Student: The target is a DNA-binding MarR family transcriptional regulator from Sphingorhabdus.

Target sequence: MGLNDDQTEESSRAFNEALKRIFEFQESSDVQIVRKEGELLFLIKQEPRQPVKYYMNKSGMSARWFNEILKQLIASDLVIQEQCSEDSRRRLLR

Starting binder sequence: MTKEEIREKYKKLLEEAKELFKELKKAMERALEAHKKGGGSIDPSTKELMEEFRKITPEDIEEKFEEELEKALEENS

Predicted structure:
Amino acid sequence: MGLNDDQTEESSRAFNEALKRIFEFQESSDVQIVRKEGELLFLIKQEPRQPVKYYMNKSGMSARWFNEILKQLIASDLVIQEQCSEDSRRRLLR
Amino acid sequence: MTKEEIREKYKKLLEEAKELFKELKKAMERALEAHKKGGGSIDPSTKELMEEFRKITPEDIEEKFEEELEKALEENS
Repeated sequence: MGLNDDQTEESSRAFNEALKRIFEFQESSDVQIVRKEGELLFLIKQEPRQPVKYYMNKSGMSARWFNEILKQLIASDLVIQEQCSEDSRRRLLR
Repeated sequence: MTKEEIREKYKKLLEEAKELFKELKKAMERALEAHKKGGGSIDPSTKELMEEFRKITPEDIEEKFEEELEKALEENS
């Protein structure tokens, strides 16, 4: 019997994979069920501490739309914007 | 594409969507159950994401697909 941490981690990974399948379905079917806020949050959680521009490009949203959604996620305390230690002009999201 | 083909397309898409969300909710419930038993931690961002998806019901999915079907039928009328 493994630790309960292993069961929680395995189940959390299964949740993330199931959600990824839903996003793939949305792209192929052209039916939007999950709002863009949820999609962006998942993108940031999947690969944290990348530059803001990285997520903007990967999201496929316009800069205006992306910034509006990102502002909402930060205001809800779901996303944190931090300065890059190597370049203070760059912001990272987690 | 005929109206009959459009209706069948969206019926299949709805069935697929329902199965995907059943799998999602099943995985979410397992993760939340394991966390409540004190066996591990769920990242706060992941937990908030789970809370967001808990609100989506099968009825919400059906309503969305009815809207999309109506749009598709109008575009082909």

Tutor: All structures and binding outcomes here are computed, not measured.

Student: What's the binding verdict on the binder edits L13->Y, A17->R, M50->Q and E52->D?

Tutor: Unfavorable: far weaker predicted binding. In our template, the starting design, L13 and A17 rest against target F25, M50 meets target F15, and E52 forms a salt bridge with target R35. The variant has no reliable pose, so crowding near F25 is only a guess.

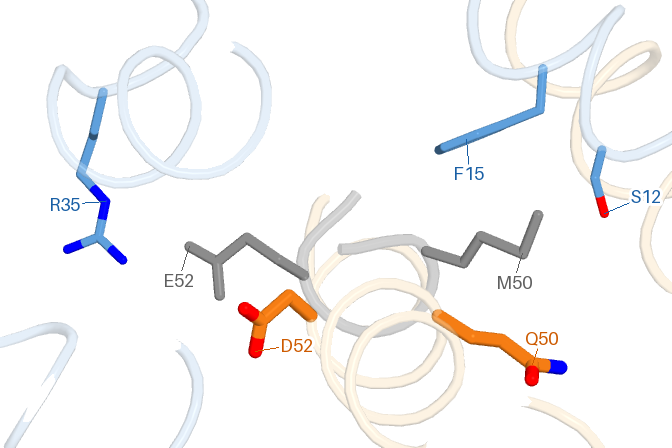
E52->D and M50->Q overlaid on the template's pose near target S12, F15 and R35, with old side chains gray, new ones orange and target residues blue. Dashes in these pictures mark polar contacts in a single prediction; only those that persist from model to model count as bonds in the text.

Student: What's the likely effect of L13->F, E23->L, A31->V and E68->D?

Tutor: Likely a loss in binding. F13 adds contact with target V31, and the binder's new valine still meets target S11. But L23 gives up a salt bridge to target R21, and the shorter D68 hardly reaches target V31. Those losses may outweigh the gain.

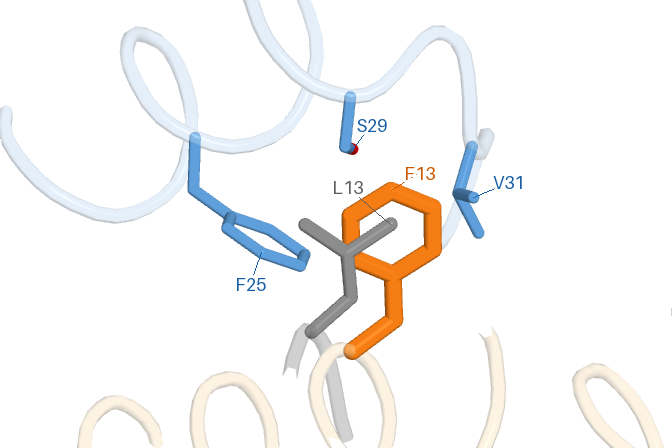
L13->F beside target F25, S29 and V31.

Student: I'm tempted to drop L20->F with F65->H. Would that mean missing a better binder?

Tutor: No, drop it; predicted binding falls sharply. In helices 1 and 3, L20 and F65 both contact target F25. Extra bulk and a more polar ring may spoil that hydrophobic cluster, but no dependable pose emerges to show it.

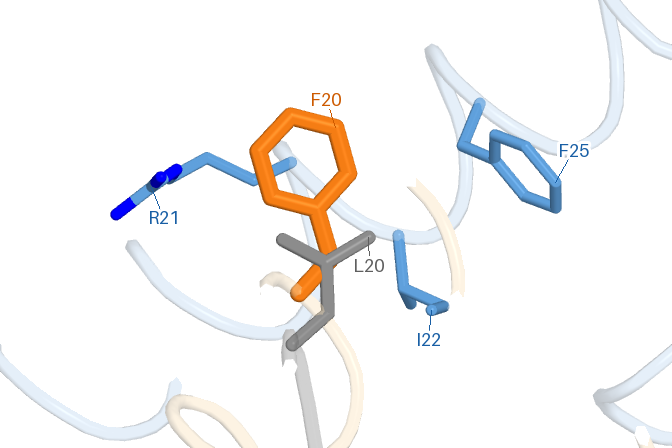
L20->F near target R21, I22 and F25.

Student: What's the verdict on A34->V?

Tutor: Indifferent: no real change in predicted binding. On helix 1, alanine touches target T8, and valine also reaches Q7 and S11. The wider contact brings no clear benefit, so the template stays.

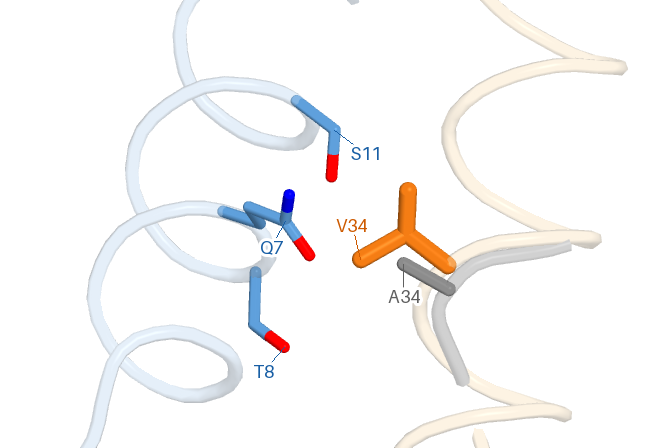
A34->V beside target Q7, T8 and S11.

Student: What should I expect from L13->F with G40->A?

Tutor: Likely weaker binding. F13 again extends to target V31, while loop position 40 loses its faint contact with target N4, D5 and T8. Both F13 variants fare worse, though neither isolates that edit.

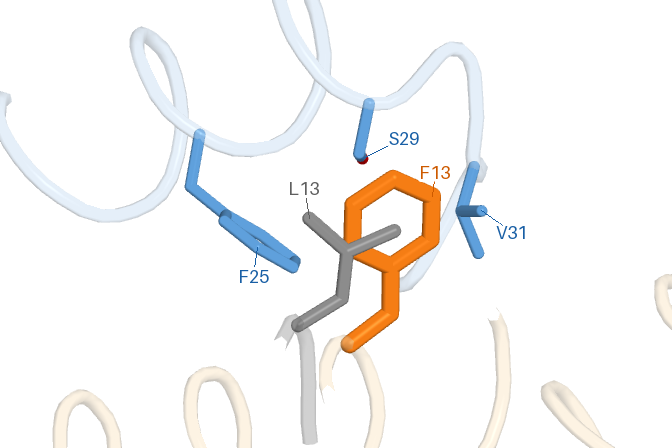
L13->F with target F25, S29 and V31.

Student: Would skipping A17->G, L24->M, A31->K and A34->V mean missing a better binder?

Tutor: Yes, keep them; predicted binding improves, making this the template. Along helix 1, K31 hydrogen-bonds to target S12 and lies against F15, where alanine met only S11. M24 retains target F15, A18 and I22 but loses L19, G17 nearly releases target F25, and V34 spreads as before. Lysine's reach may help, but this trial can't assign credit.

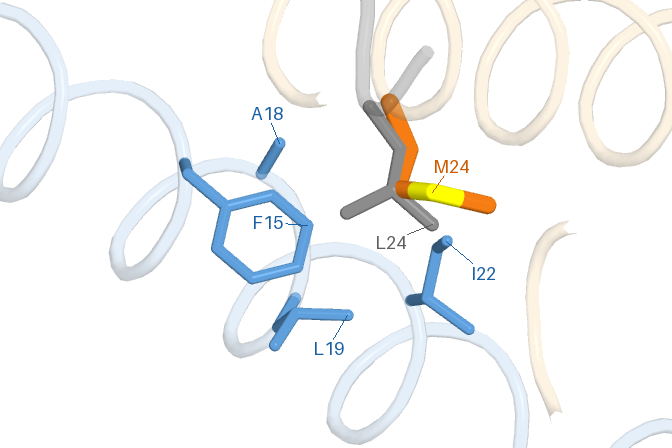
L24->M among target F15, A18, L19 and I22.

Student: What's the verdict on L49->I?

Tutor: Indifferent: predicted binding holds about level. This helix 2 residue keeps target F42 and trades G38 for L41, apparently an even exchange. The template keeps leucine.

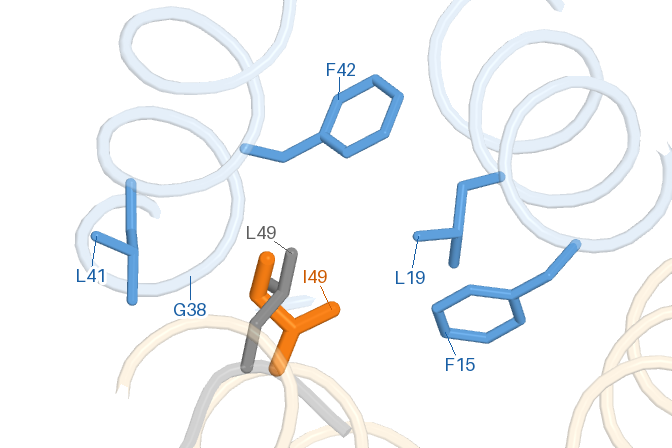
L49->I near target F15, L19, G38, L41 and F42.

Student: What's the likely effect of G38->N with E52->I?

Tutor: Likely a gain, and both enter the template. Glycine had no lasting target contact, whereas N38, ending helix 1, hydrogen-bonds to target T8 and the backbone of N4. I52 surrenders the salt bridge to target R35 and only grazes the surface. The amide's bonds plausibly explain the gain, though the edits come together.

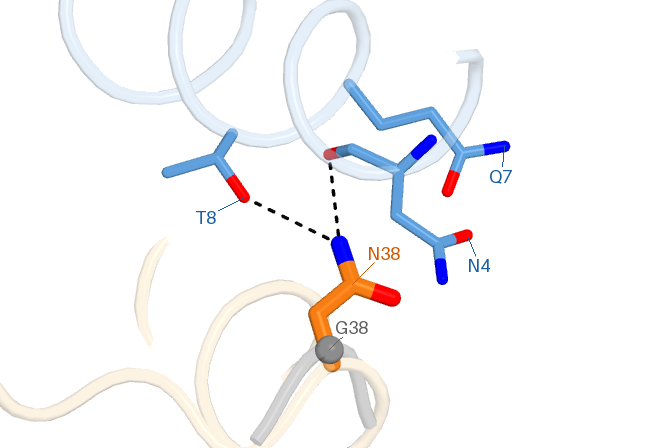
G38->N beside target N4, Q7 and T8.

Student: Would I miss a better binder by dropping E16->F, A27->F, P44->L and S45->V?

Tutor: No; predicted binding is much weaker. In the template, E16 meets target F25, A27 meets target F15, P44 skims target L78, and S45 hydrogen-bonds to target K45. The new rings may not fit, but without a trustworthy pose the cause stays open.

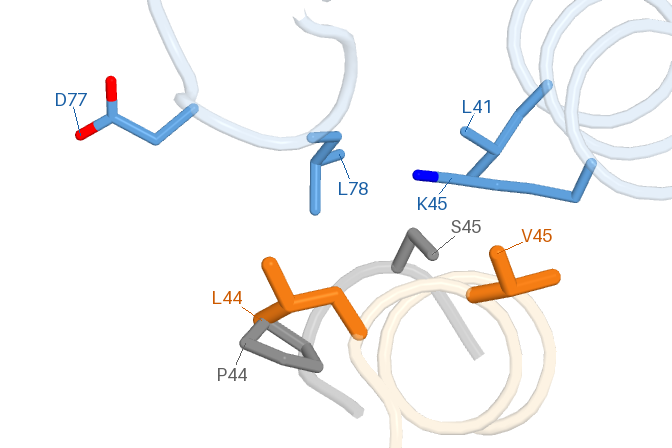
S45->V and P44->L near target L41, K45, D77 and L78.

Student: What's the verdict on E48->Y?

Tutor: Favorable: stronger predicted binding, so Y48 joins the template. Both residues contact target L41 and L78 from helix 2, but an aromatic ring probably suits those leucines better than a charged carboxylate. Nearby, binder S45 trades its hydrogen bond with target K45 for one to the L78 backbone, and binder T46 and L49 gain target F15 and L19, respectively.

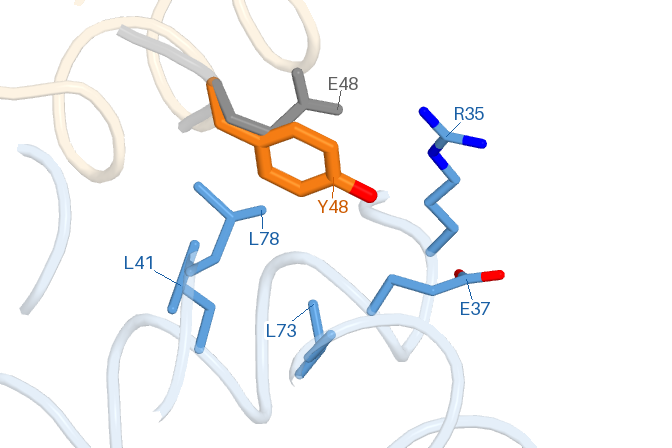
E48->Y near target R35, E37, L41, L73 and L78.

Student: What's the likely effect of M24->L?

Tutor: Likely a loss. Leucine keeps target F15, A18 and I22 and adds L19, but binder L49 loses its own contact with L19. Flexible, unbranched methionine may share this hydrophobic patch better with its neighbors.

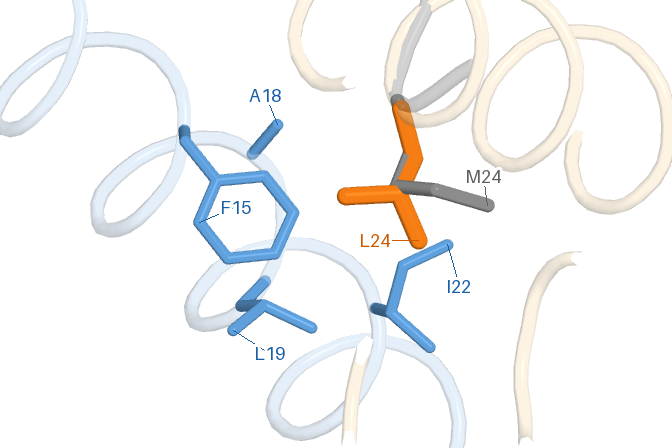
M24->L among target F15, A18, L19 and I22.

Student: Suppose I drop Y10->Q, L13->V, F21->N and K31->R. Am I missing a better binder?

Tutor: No, predicted binding declines steeply. N21 scarcely reaches target I22 and loses I33 and V34, while binder I61 and F65 also leave I33. Q10 loses a faint touch on target V31, V13 loses target S29, and R31 keeps the bond to target S12 but leaves F15. Removing the F21 ring may unravel a hydrophobic cluster.

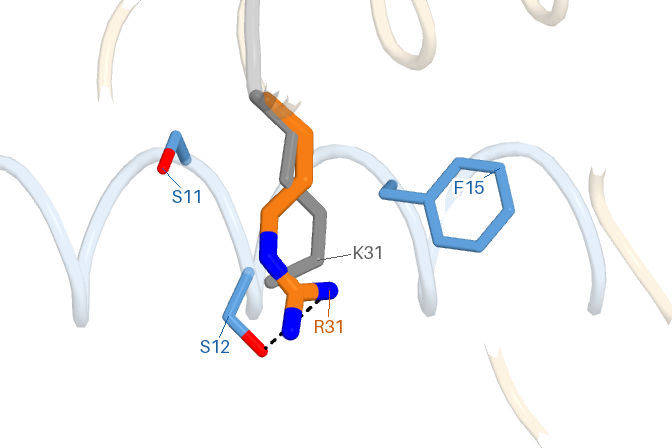
K31->R beside target S11, S12 and F15.

Student: What's the verdict on F21->M with L49->I?

Tutor: Unfavorable: far weaker predicted binding. M21 only brushes target I22 and I33 and loses V34, while I49 loses target G38. Methionine is hydrophobic too, so position 21 may need the ring's size and shape, though both edits could contribute.

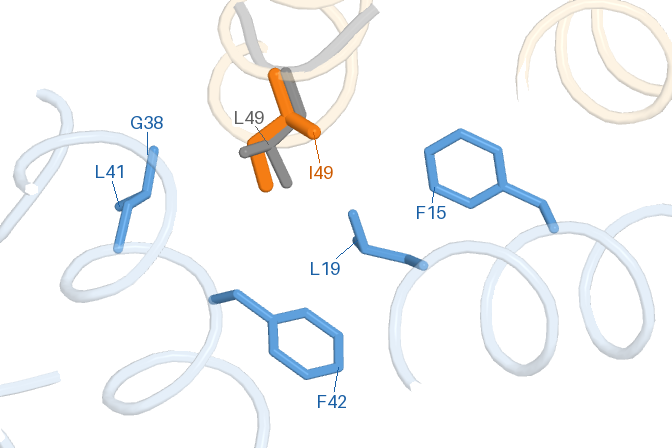
L49->I near target F15, L19, G38, L41 and F42.

Student: What should I expect from G17->A, S45->V, L49->Q and I61->V?

Tutor: Likely no real change, so the template stands. A17 regains target F25, V45 replaces the bond to target L78 with nonpolar contact, and V61 still meets target I33. Polar Q49 only skims the hydrophobic patch that leucine occupied. Gains and losses may cancel.

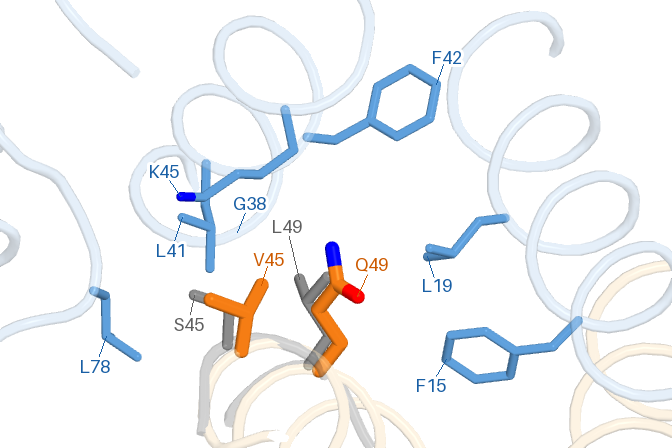
S45->V and L49->Q near target F15, L19, G38, L41, F42, K45 and L78.

Student: Would skipping M24->L, H35->Y, I52->E and E68->K cost me a better binder?

Tutor: No, predicted binding declines. E52 restores the salt bridge to target R35, K68 forms one with target D30, and Y35 settles against target T8. Yet with L24, binder L49 again loses target L19, and binder F53 leaves target I22 and F23. Salt bridges apparently don't compensate for the disturbed packing.

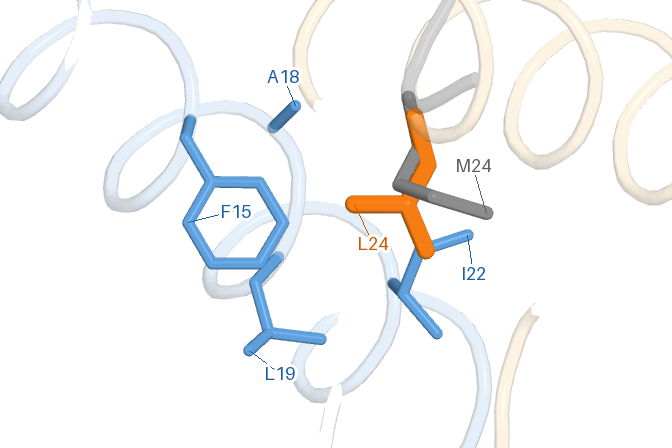
M24->L with target F15, A18, L19 and I22.

Student: What's the verdict on E16->D, F21->H, Y48->I and K64->N?

Tutor: Unfavorable: much weaker predicted binding. H21 keeps target I33 but loses I22 and V34. D16 and I48 retain their predecessors' partners, and N64 gains a hydrogen bond to target Q32's backbone. Suspicion again falls on replacing F21, though losing Y48 may also matter.

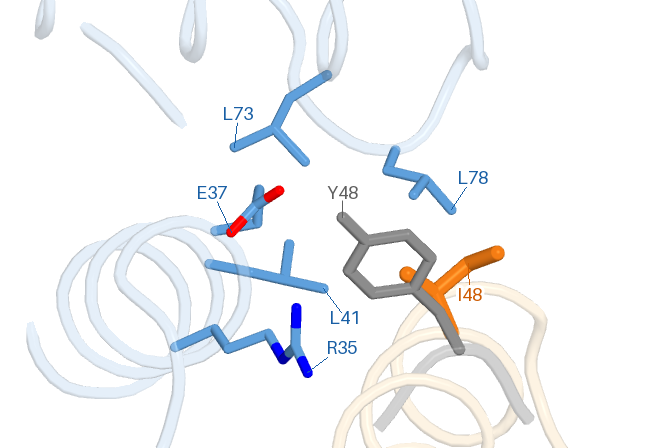
Y48->I near target R35, E37, L41, L73 and L78.

Student: What's the likely effect of L49->I alone on this template?

Tutor: Likely a loss. Isoleucine keeps target L19, L41 and F42 but loses G38, and binder T46 slips off target F15. The same edit was neutral earlier, so the cost of branching near the backbone seems to depend on the surrounding residues.

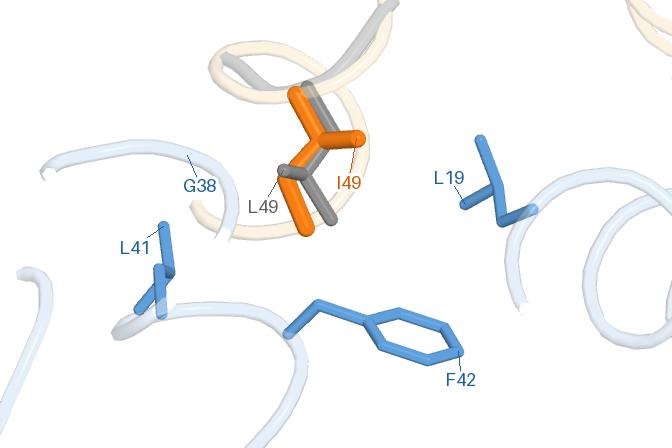
L49->I beside target L19, G38, L41 and F42.

Student: Which design is best overall?

Tutor: The template carrying A17->G, L24->M, A31->K, A34->V, G38->N, E48->Y and E52->I. It is predicted to bind far better than the start, with a confidently modelled interface.

Its sequence is: MTKEEIREKYKKLLEEGKELFKEMKKAMERKLEVHKKNGGSIDPSTKYLMEIFRKITPEDIEEKFEEELEKALEENS

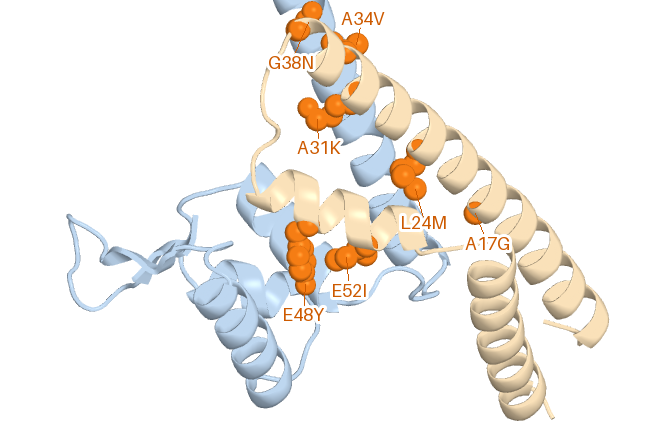
The final complex, with the target pale blue, the binder pale orange and side chains changed from the start as orange spheres.

Student: So what does this target want from a binder?

Tutor: The predictions favor a hydrophobic center. Binder M24, M28 and M50 cover target F15, L49 and F53 meet target L19, and L13, L20 and F65 surround target F25. Phenylalanine at 21 spans target I22, I33 and V34; every variant replacing it fares far worse, though always alongside other edits.

Single edits give the clearest preferences: methionine over leucine at 24, tyrosine over glutamate at 48 against target L41 and L78, and, in the final setting, leucine over isoleucine at 49. Toward the target's N-terminus, the predictions favor designs with hydrogen-bonding side chains, K31 for target S12 and N38 for target N4 and T8.

They argue against shrinking position 21 or making it polar, against trading central packing for salt bridges and, more tentatively, against aromatic rings at 13, 16, 20 and 27.